# Substitutions in a minibinder against a PAS domain-containing protein

The starting design was a helical minibinder of 66 residues, modelled against a PAS domain-containing protein from Gammaproteobacteria.

Target sequence: MAETATQDSGFETVFRDSKDGLAIFKDGYFVDCNQSMLDLVGVSKREDFIGLTPFDFSPEFQYDGQSSADKGMQLIERCYNEGSVRFEWIHKKFNGEPFWTEVILTKMVLNGEVVVHANWRDISEKKDLELKIAEQKETFETLFNESLDGLGLNVTYNIVTNVLGGTIECRSEEGQGVEFLIGLHVKERA

Starting design: SSIREEMIPLFEGFQRVLEAGDTEAIDEVEEEIEEYLEETDDEEAKILYHILLEIAELMKELMRFR

Folding the sequences together gives this model.
């Protein structure tokens, strides 16, 4: 009685308190979710999420041009056949805003019924960092290749001032030629 | 060849960091780049070194999602 009222099951606590969006999916429909899932997709009440499908939170096509419905059904089938599947997916919030997730689907038995447990982790910040790295790598490769073949001052100026946030100064003296002084600042480490 | 020889080891270290995703290797590459920055008068090389430092910092941020 008081003992029962103060105890939570380990499964219920993990489901409720996870920072990831969690949901239970059965027969093509969501039948349960945690608060983090509601927050993630921008739905106010649990009852407004229950009965929806994964299709309601996916754009028509994924990044690779495949239909979300077709690709999603293949991944769910893989989950049933293999027990678990992990993939990255573009979801959309209830308001239509797209965002990247890492999805883990796990087949399980709850109360004698086969269901799928869905874990949705927002990886938008990871994707943003990956893009920034790719852009900086491309900048480096461009500048390095031009350094091998001769330097364009306009390219150097643009990289220093616009990409690195530095300064470039030109000095010239009679009989001494031209000198370029480049000011860069040291970034603070975490 | 016209490749700057002092940058070859940094390039190779950077490639290893990208392939392995090893935080300790990133720190080692940063230390090498900072040493070259203190020693070089080549302004073009300094620009390249600072871009590598920015990439290294971004890679460390990315590895927090592992």
């Amino acid at each position: 009685m008081a003992e029962t009222a103060t105890q939570d099951s380990g499964f219920e606590t993990v489901f409720r308190d996870s920072k990831d969006g969690l949901a239970i999916f059965k027969d093509g429909y969501f039948v349960d979710c945690n608060q983090s899932m509601l927050d993630l997709v921008g739905v106010s009440k649990r009852e407004d999420f229950i009965g929806l499908t994964p299709f309601d939170f996916s754009p028509e096509f994924q990044y690779d041009g495949q239909s979300s419905a077709d690709k999603g059904m293949q991944l769910i089938e893989r989950c049933y056949n293999e027990g678990s599947v992990r993939f990255e997916w573009i979801h959309k919030k209830f308001n239509g805003e797209p965002f990247w997730t890492e999805v883990i689907l796990t087949k399980m038995v709850l109360n004698g019924e086969v269901v799928v447990h869905a874990n949705w982790r927002d990886i938008s910040e990871k994707k943003d960092l990956e893009l920034k790295i790719a852009e900086q790598k491309e900048t480096f490769e461009t500048l390095f290749n031009e350094s091998l073949d001769g330097l364009g001052l306009n390219v150097t100026y643009n990289i220093v001032t616009n990409v690195l946030g530095g300064t470039i100064e030109c000095r010239s003296e009679e009989g001494q030629g031209v000198e370029f002084l480049i000011g860069l600042h040291v970034k603070e480490r975490a | 060849s016209s490749i700057r020889e002092e940058m070859i080891p940094l390039f190779e270290g950077f490639q290893r960091v990208l392939e392995a995703g090893d935080t300790e290797a990133i720190d080692e590459v940063e230390e090498e780049i900072e040493e070259y920055l203190e020693e070089t008068d080549d302004e073009e090389a300094k620009i390249l070194y600072h871009i590598l430092l920015e990439i290294a910092e971004l890679m460390k941020e990315l590895m927090r999602f592992r």

Residues numbered above 66 belong to the target, and the rest to the binder. Binder helix 3 lay along a helical stretch of the target. At one end, L58, M59, E61, L62 and F65 covered the region from E125 to I133. Midway, I55 packed against Q136 and E54 hydrogen-bonded to it. Farther on, L48, I51 and L52 met F140, as did M7 and F11 of helix 1, while E43, I47 and H50 reached I182 or L184.

All structures and effects on binding described here came from computation, and none was measured. Each round modified the running best and was compared with it.

## Round 1: S2->P + L18->Y + L58->A

S2->P + L18->Y + L58->A was predicted to be strongly deleterious, and the variant could not be placed reliably on the target. Only L58 had made steady contacts, with K132 and I133. Alanine probably left that surface uncovered, although the other substitutions may have contributed.

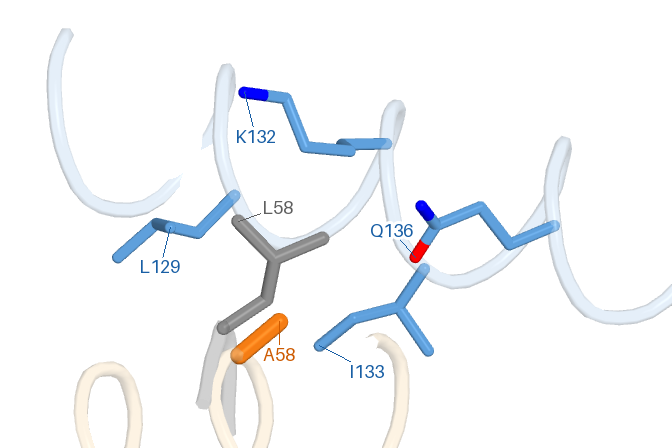
L58->A near target L129, K132, I133 and Q136, with the old side chain gray, the new one orange and target residues blue. The close-ups each come from a single predicted structure, whose polar contacts are dashed; a bond that most other predictions lack is treated as absent in the text.

## Round 2: L48->M

L48->M was predicted to be neutral and was not kept. Methionine packed against F140, L143 and F144 just as leucine had, suggesting that this hydrophobic patch accepted either a branched or an unbranched nonpolar chain.

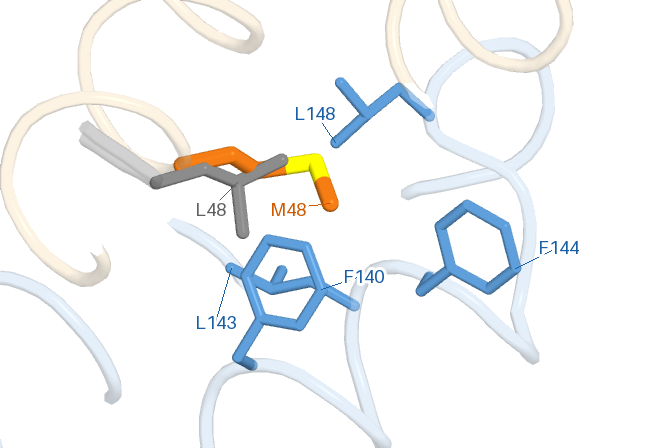
L48->M beside target F140, L143, F144 and L148.

## Round 3: S2->I + F11->E + E57->Q

With S2->I + F11->E + E57->Q, predicted binding was weaker, and the binding geometry was uncertain. Neither S2 nor E57 had engaged the target consistently, whereas F11 had rested on F140. A carboxylate beside that nonpolar ring was the likeliest liability.

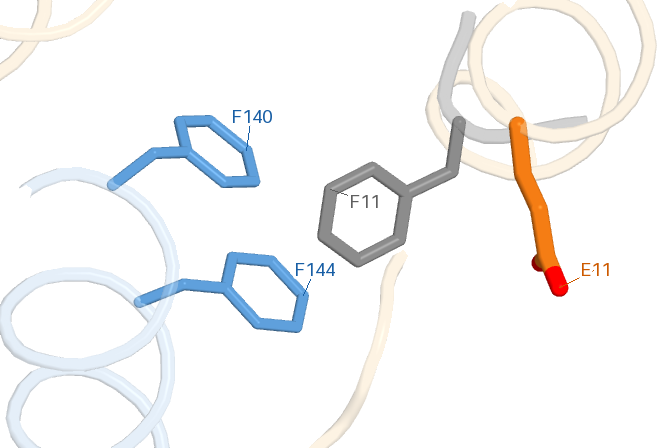
F11->E overlaid on the earlier pose, with target F140 and F144.

## Round 4: E44->I + L58->I

E44->I + L58->I left predicted binding about the same. E44 had only grazed S147, whereas I44 packed against it and L143. I58 retained K132 and I133 and added L129. Binder R4 also reached F144 and L148, but L62 lost I133. The gains and losses may have cancelled, and the starting design remained the running best.

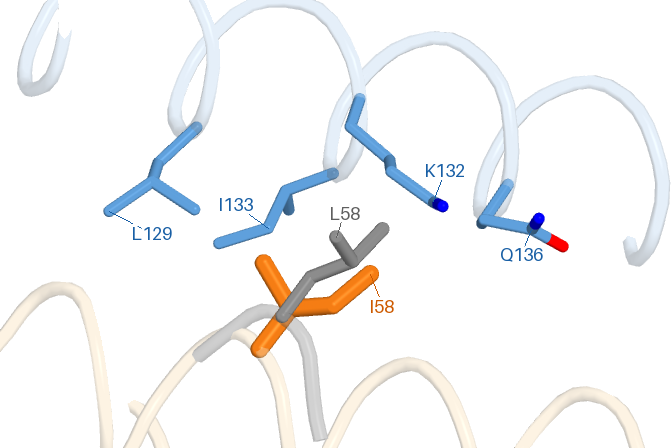
L58->I among target L129, K132, I133 and Q136.

## Round 5: F65->E

F65->E was predicted to impair binding. Phenylalanine had covered E125, K126 and L129, while glutamate touched only E125, a residue of like charge. The binder shifted, gaining contacts with F144, T156 and F180 but losing the hydrogen bond from E54 to Q136. Repulsion and reduced nonpolar packing plausibly explained the decline.

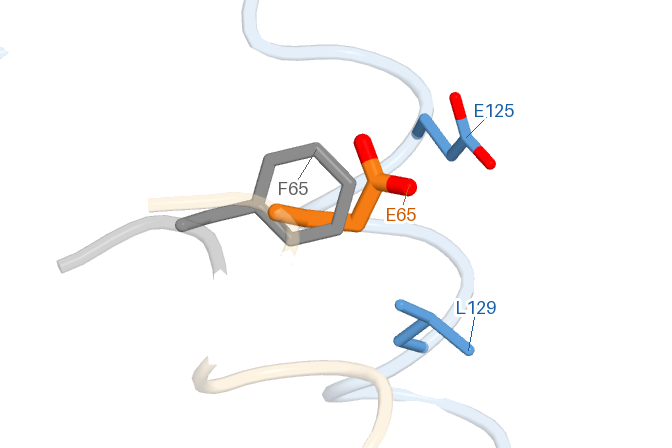
F65->E near target E125 and L129, with the old binder overlaid on the new pose.

## Round 6: E54->W + E61->Y

The calculation heavily disfavored E54->W + E61->Y and gave no dependable pose. E54 had hydrogen-bonded to Q136, and E61 had lain against L129. Tryptophan could not accept a hydrogen bond as glutamate did, and either aromatic ring may have been too bulky.

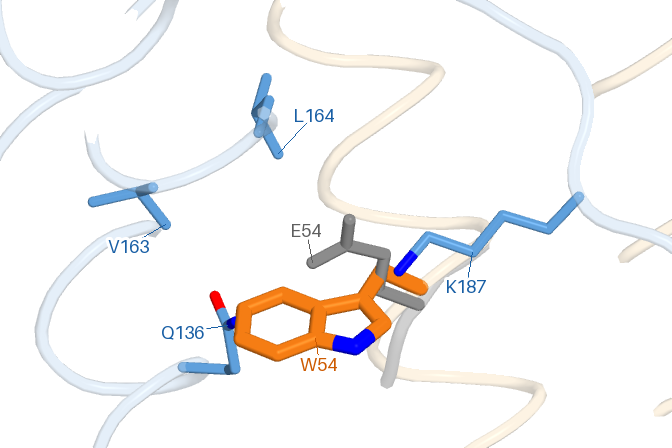
E54->W overlaid on the earlier pose, with target Q136, V163, L164 and K187.

## Round 7: S2->D + L48->N + H50->L

The S2->D + L48->N + H50->L variant was expected to be a much weaker binder, and its placement was unresolved. S2 had lain outside the interface, and H50 had touched L184. Suspicion fell mainly on asparagine, a short polar residue poorly suited to replacing leucine against F140, L143 and F144.

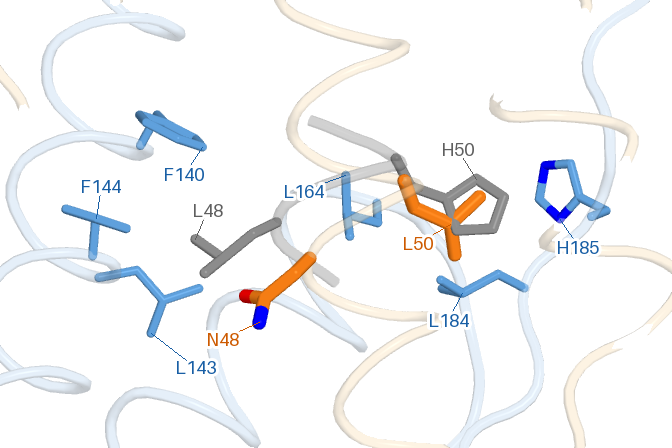
L48->N and H50->L overlaid on the earlier pose, with target F140, L143, F144, L164, L184 and H185.

## Round 8: F14->Y + L53->I + F65->V

F14->Y + L53->I + F65->V was predicted to improve binding and became the running best. Positions 14 and 53 had no steady target contact before or after. In a shifted pose, valine kept E125 and L129 but lost K126. Unlike the glutamate of round 5, it brought no negative charge near E125. The contacts did not explain the gain, however, and no single substitution could be credited.

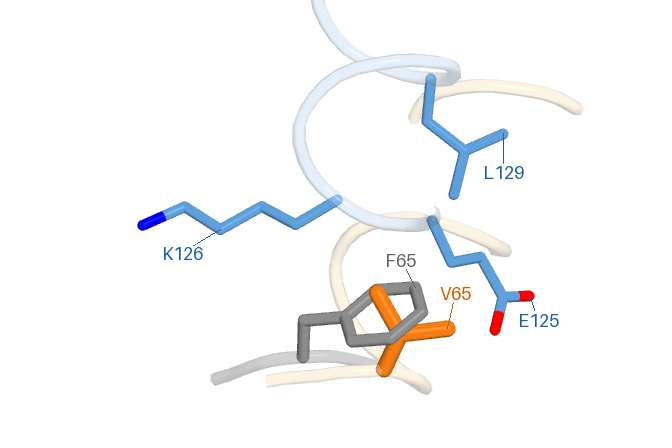
F65->V near target E125, K126 and L129, with the old binder overlaid on the new pose.

## Round 9: F11->L + L62->W

Predicted binding was far weaker after F11->L + L62->W, with no trustworthy model of the complex. F11 had packed against F140 and F144, and L62 had sat among K126, L129, E130 and I133. Leucine may have underfilled the first site, or tryptophan overcrowded the second.

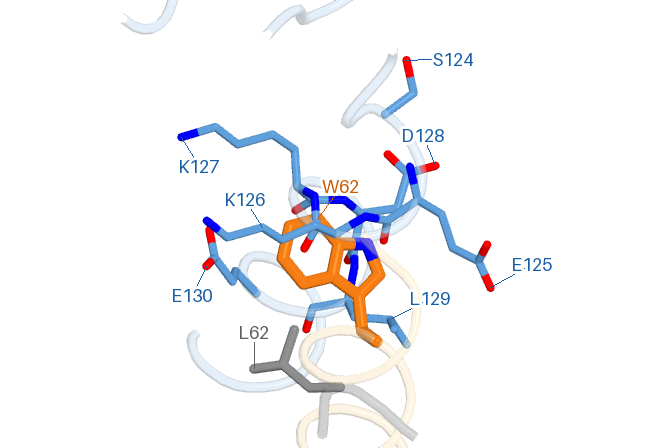
L62->W overlaid on the earlier pose, with target residues S124 through E130.

## Round 10: E6->T + L58->I

E6->T + L58->I was predicted to impair binding severely and yielded no reliable pose. E6 had made no steady contact, while L58 had covered K132 and I133. Both replacements were beta-branched and might have weakened their helices. However, I58 had appeared in the neutral variant of round 4, so the cause remained unclear.

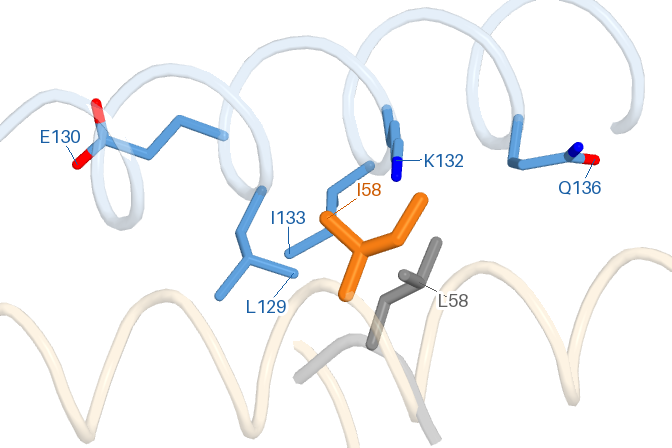
L58->I overlaid on the earlier pose, with target L129, E130, K132, I133 and Q136.

## Round 11: L48->M + L52->P

L48->M + L52->P was strongly disfavored by the calculation, which found no convincing pose. Both leucines had packed against F140. Since L48->M alone had been neutral on the starting design, proline was the probable cause, as it lacks the backbone amide hydrogen needed in the middle of helix 3.

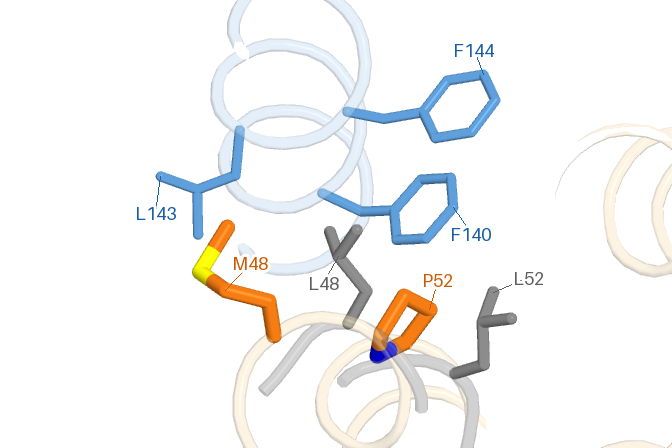
L48->M and L52->P overlaid on the earlier pose, with target F140, L143 and F144.

## Round 12: R66->S

R66->S was predicted to be beneficial and was carried forward. The terminal arginine had made no steady contact, whereas serine brushed K126 as the binder repositioned. So light a contact explained little, but removing a positive charge near that lysine may have helped.

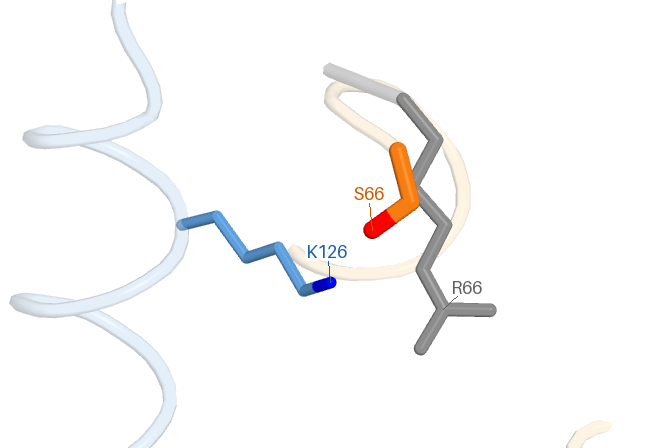
R66->S near target K126, with the old binder overlaid on the new pose.

## Round 13: E43->K + K46->L + I47->V

E43->K + K46->L + I47->V had little effect on predicted binding and was not retained. K43 packed against F180, which E43 had only skimmed, and position 46 stayed clear of the target. The shorter V47 gave up packing on L143 and V160 for marginal contact with T156 and V160. As the pose moved, binder I3 and E12 reached F144 while E54 left Q136, apparently an even exchange.

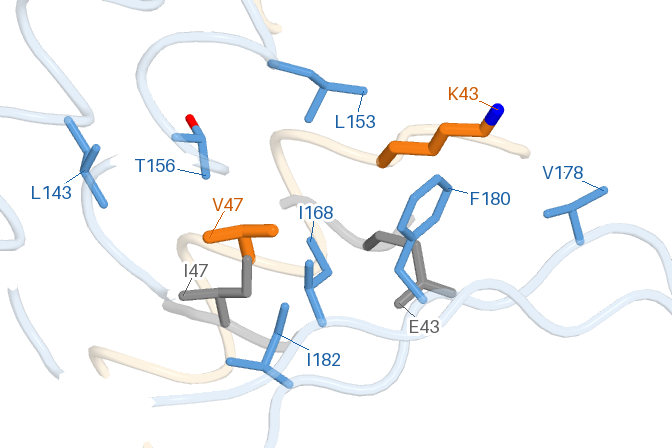
I47->V and E43->K, with target L143, L153, T156, I168, V178, F180 and I182.

## Round 14: L58->E + E61->S

L58->E + E61->S was predicted to be highly deleterious, leaving the pose undetermined. Serine removed a like charge near E125, but probably also the packing of E61 on L129. Glutamate at 58 might have paired with K132, yet was a poor substitute for leucine against the nonpolar I133.

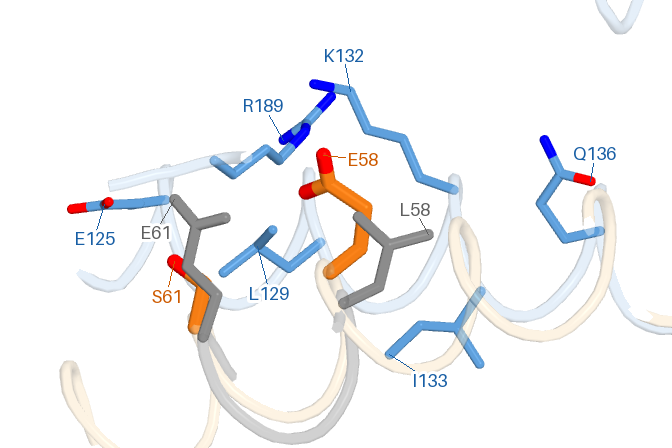
L58->E and E61->S overlaid on the earlier pose, with target E125, L129, K132, I133, Q136 and R189.

## Round 15: F11->Y + L58->I

F11->Y + L58->I gave a design expected to be a far weaker binder. The pose changed, and Y11 kept F140 but exchanged F144 for E141. I58 added L129 to K132 and I133, and I51 gained Q136. The tyrosine hydroxyl may have suited the aromatic patch poorly, but I58 had also been present in round 10, so neither substitution could be singled out.

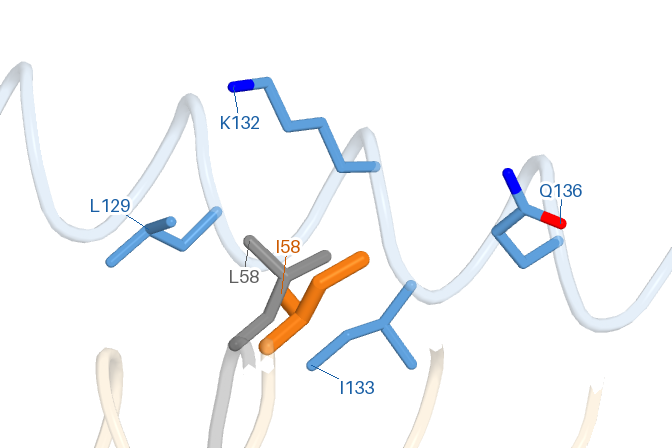
L58->I near target L129, K132, I133 and Q136, with the old binder overlaid on the new pose.

## Round 16: E19->Q + E43->Y

The calculation was essentially indifferent to E19->Q + E43->Y, and the running best stood. Q19 lost a faint contact with K137, while Y43 packed against I182, which glutamate had scarcely reached. In the adjusted pose, I47 gained T156 and E54 lost Q136. As in round 13, firmer contact at position 43 brought no net advantage.

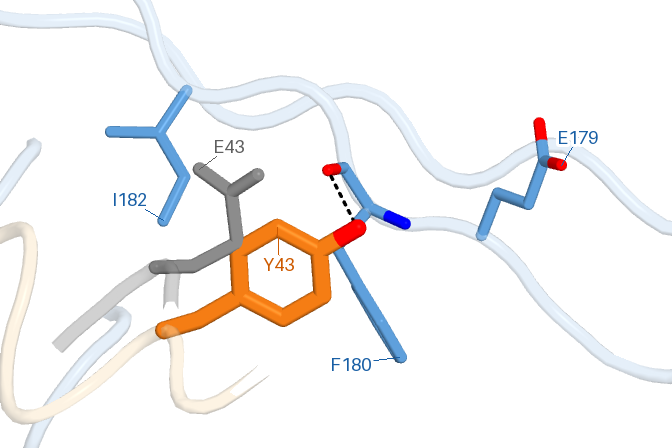
E43->Y beside target E179, F180 and I182.

## Round 17: E44->L + L48->M

Predicted binding was stronger with E44->L + L48->M, which became the running best. L44 traded a hydrogen bond to S147 for nonpolar packing on L143, and M48 kept F140, L143 and F144. The binder also resettled: M7 gained S147, Y14 packed against and hydrogen-bonded to E141, and F11 left F140. The neutral result of round 2 pointed toward L44 or the combination, although that test had used an earlier design.

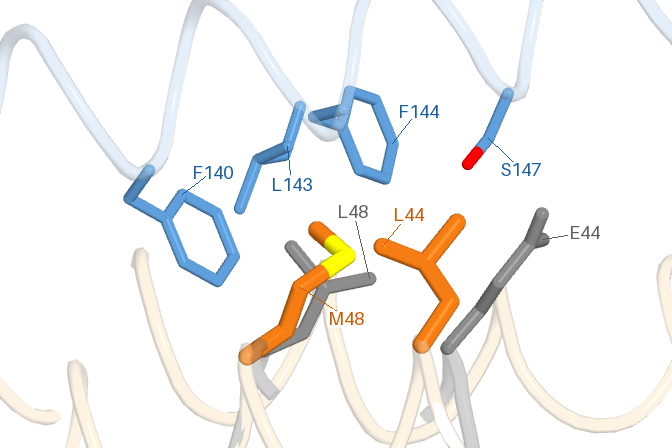
L48->M and E44->L near target F140, L143, F144 and S147, with the old binder overlaid on the new pose.

## Round 18: M7->L

M7->L was predicted to be deleterious and was discarded. Methionine had spanned F144, S147, L148 and L151, whereas leucine made no lasting contact. The binder shifted, and L10, F11 and Y14 lost F140, F144 and K137, respectively. New contacts from R4, I8 and E43 did not compensate. The reach and flexibility of methionine appeared to help seat helix 1.

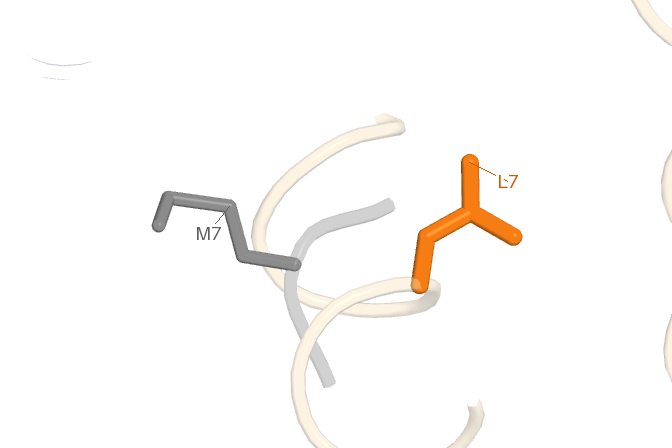
M7->L with the old binder overlaid on the new pose and no target residue close enough to be drawn.

## The final design

The best design was that of round 17, carrying F14->Y + E44->L + L48->M + L53->I + F65->V + R66->S. It was expected to be a much stronger binder than the starting design, and its interface was predicted with confidence.

Final sequence: SSIREEMIPLFEGYQRVLEAGDTEAIDEVEEEIEEYLEETDDELAKIMYHILIEIAELMKELMRVS

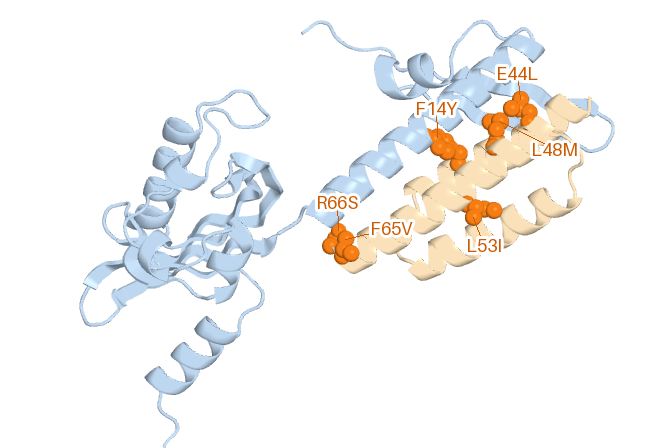
The final complex, with the target pale blue, the binder pale orange and side chains that differ from the start as orange spheres.

## What the target wants from a binder

The predictions favored nonpolar coverage of the target's helical face, especially F140, L143 and F144. Binder L10, F11, L44, M48, I51 and L52 covered this patch, and M7 extended the contact to L148 and L151. Methionine was preferred to leucine at position 7, while either served at 48. Every variant that replaced F11 was disfavored, though each carried other substitutions.

Toward L129 and I133, the favored designs kept medium-sized nonpolar residues at 58, 59 and 62, with I55 against Q136 and K137. At the edges of the final model, Y14 hydrogen-bonded to E141 and R64 formed a salt bridge with E125, although neither interaction was tested alone. This end was predicted to do better with a small uncharged residue at 66, and accommodated valine at 65.

The calculations argued directly against glutamate at 65, beside E125. Combined substitutions also suggested avoiding polar or charged residues at 11, 48 and 58, tryptophan at 54 or 62, and proline within helix 3. Additional contacts, such as those made with F180 or I182, did not by themselves ensure stronger predicted binding.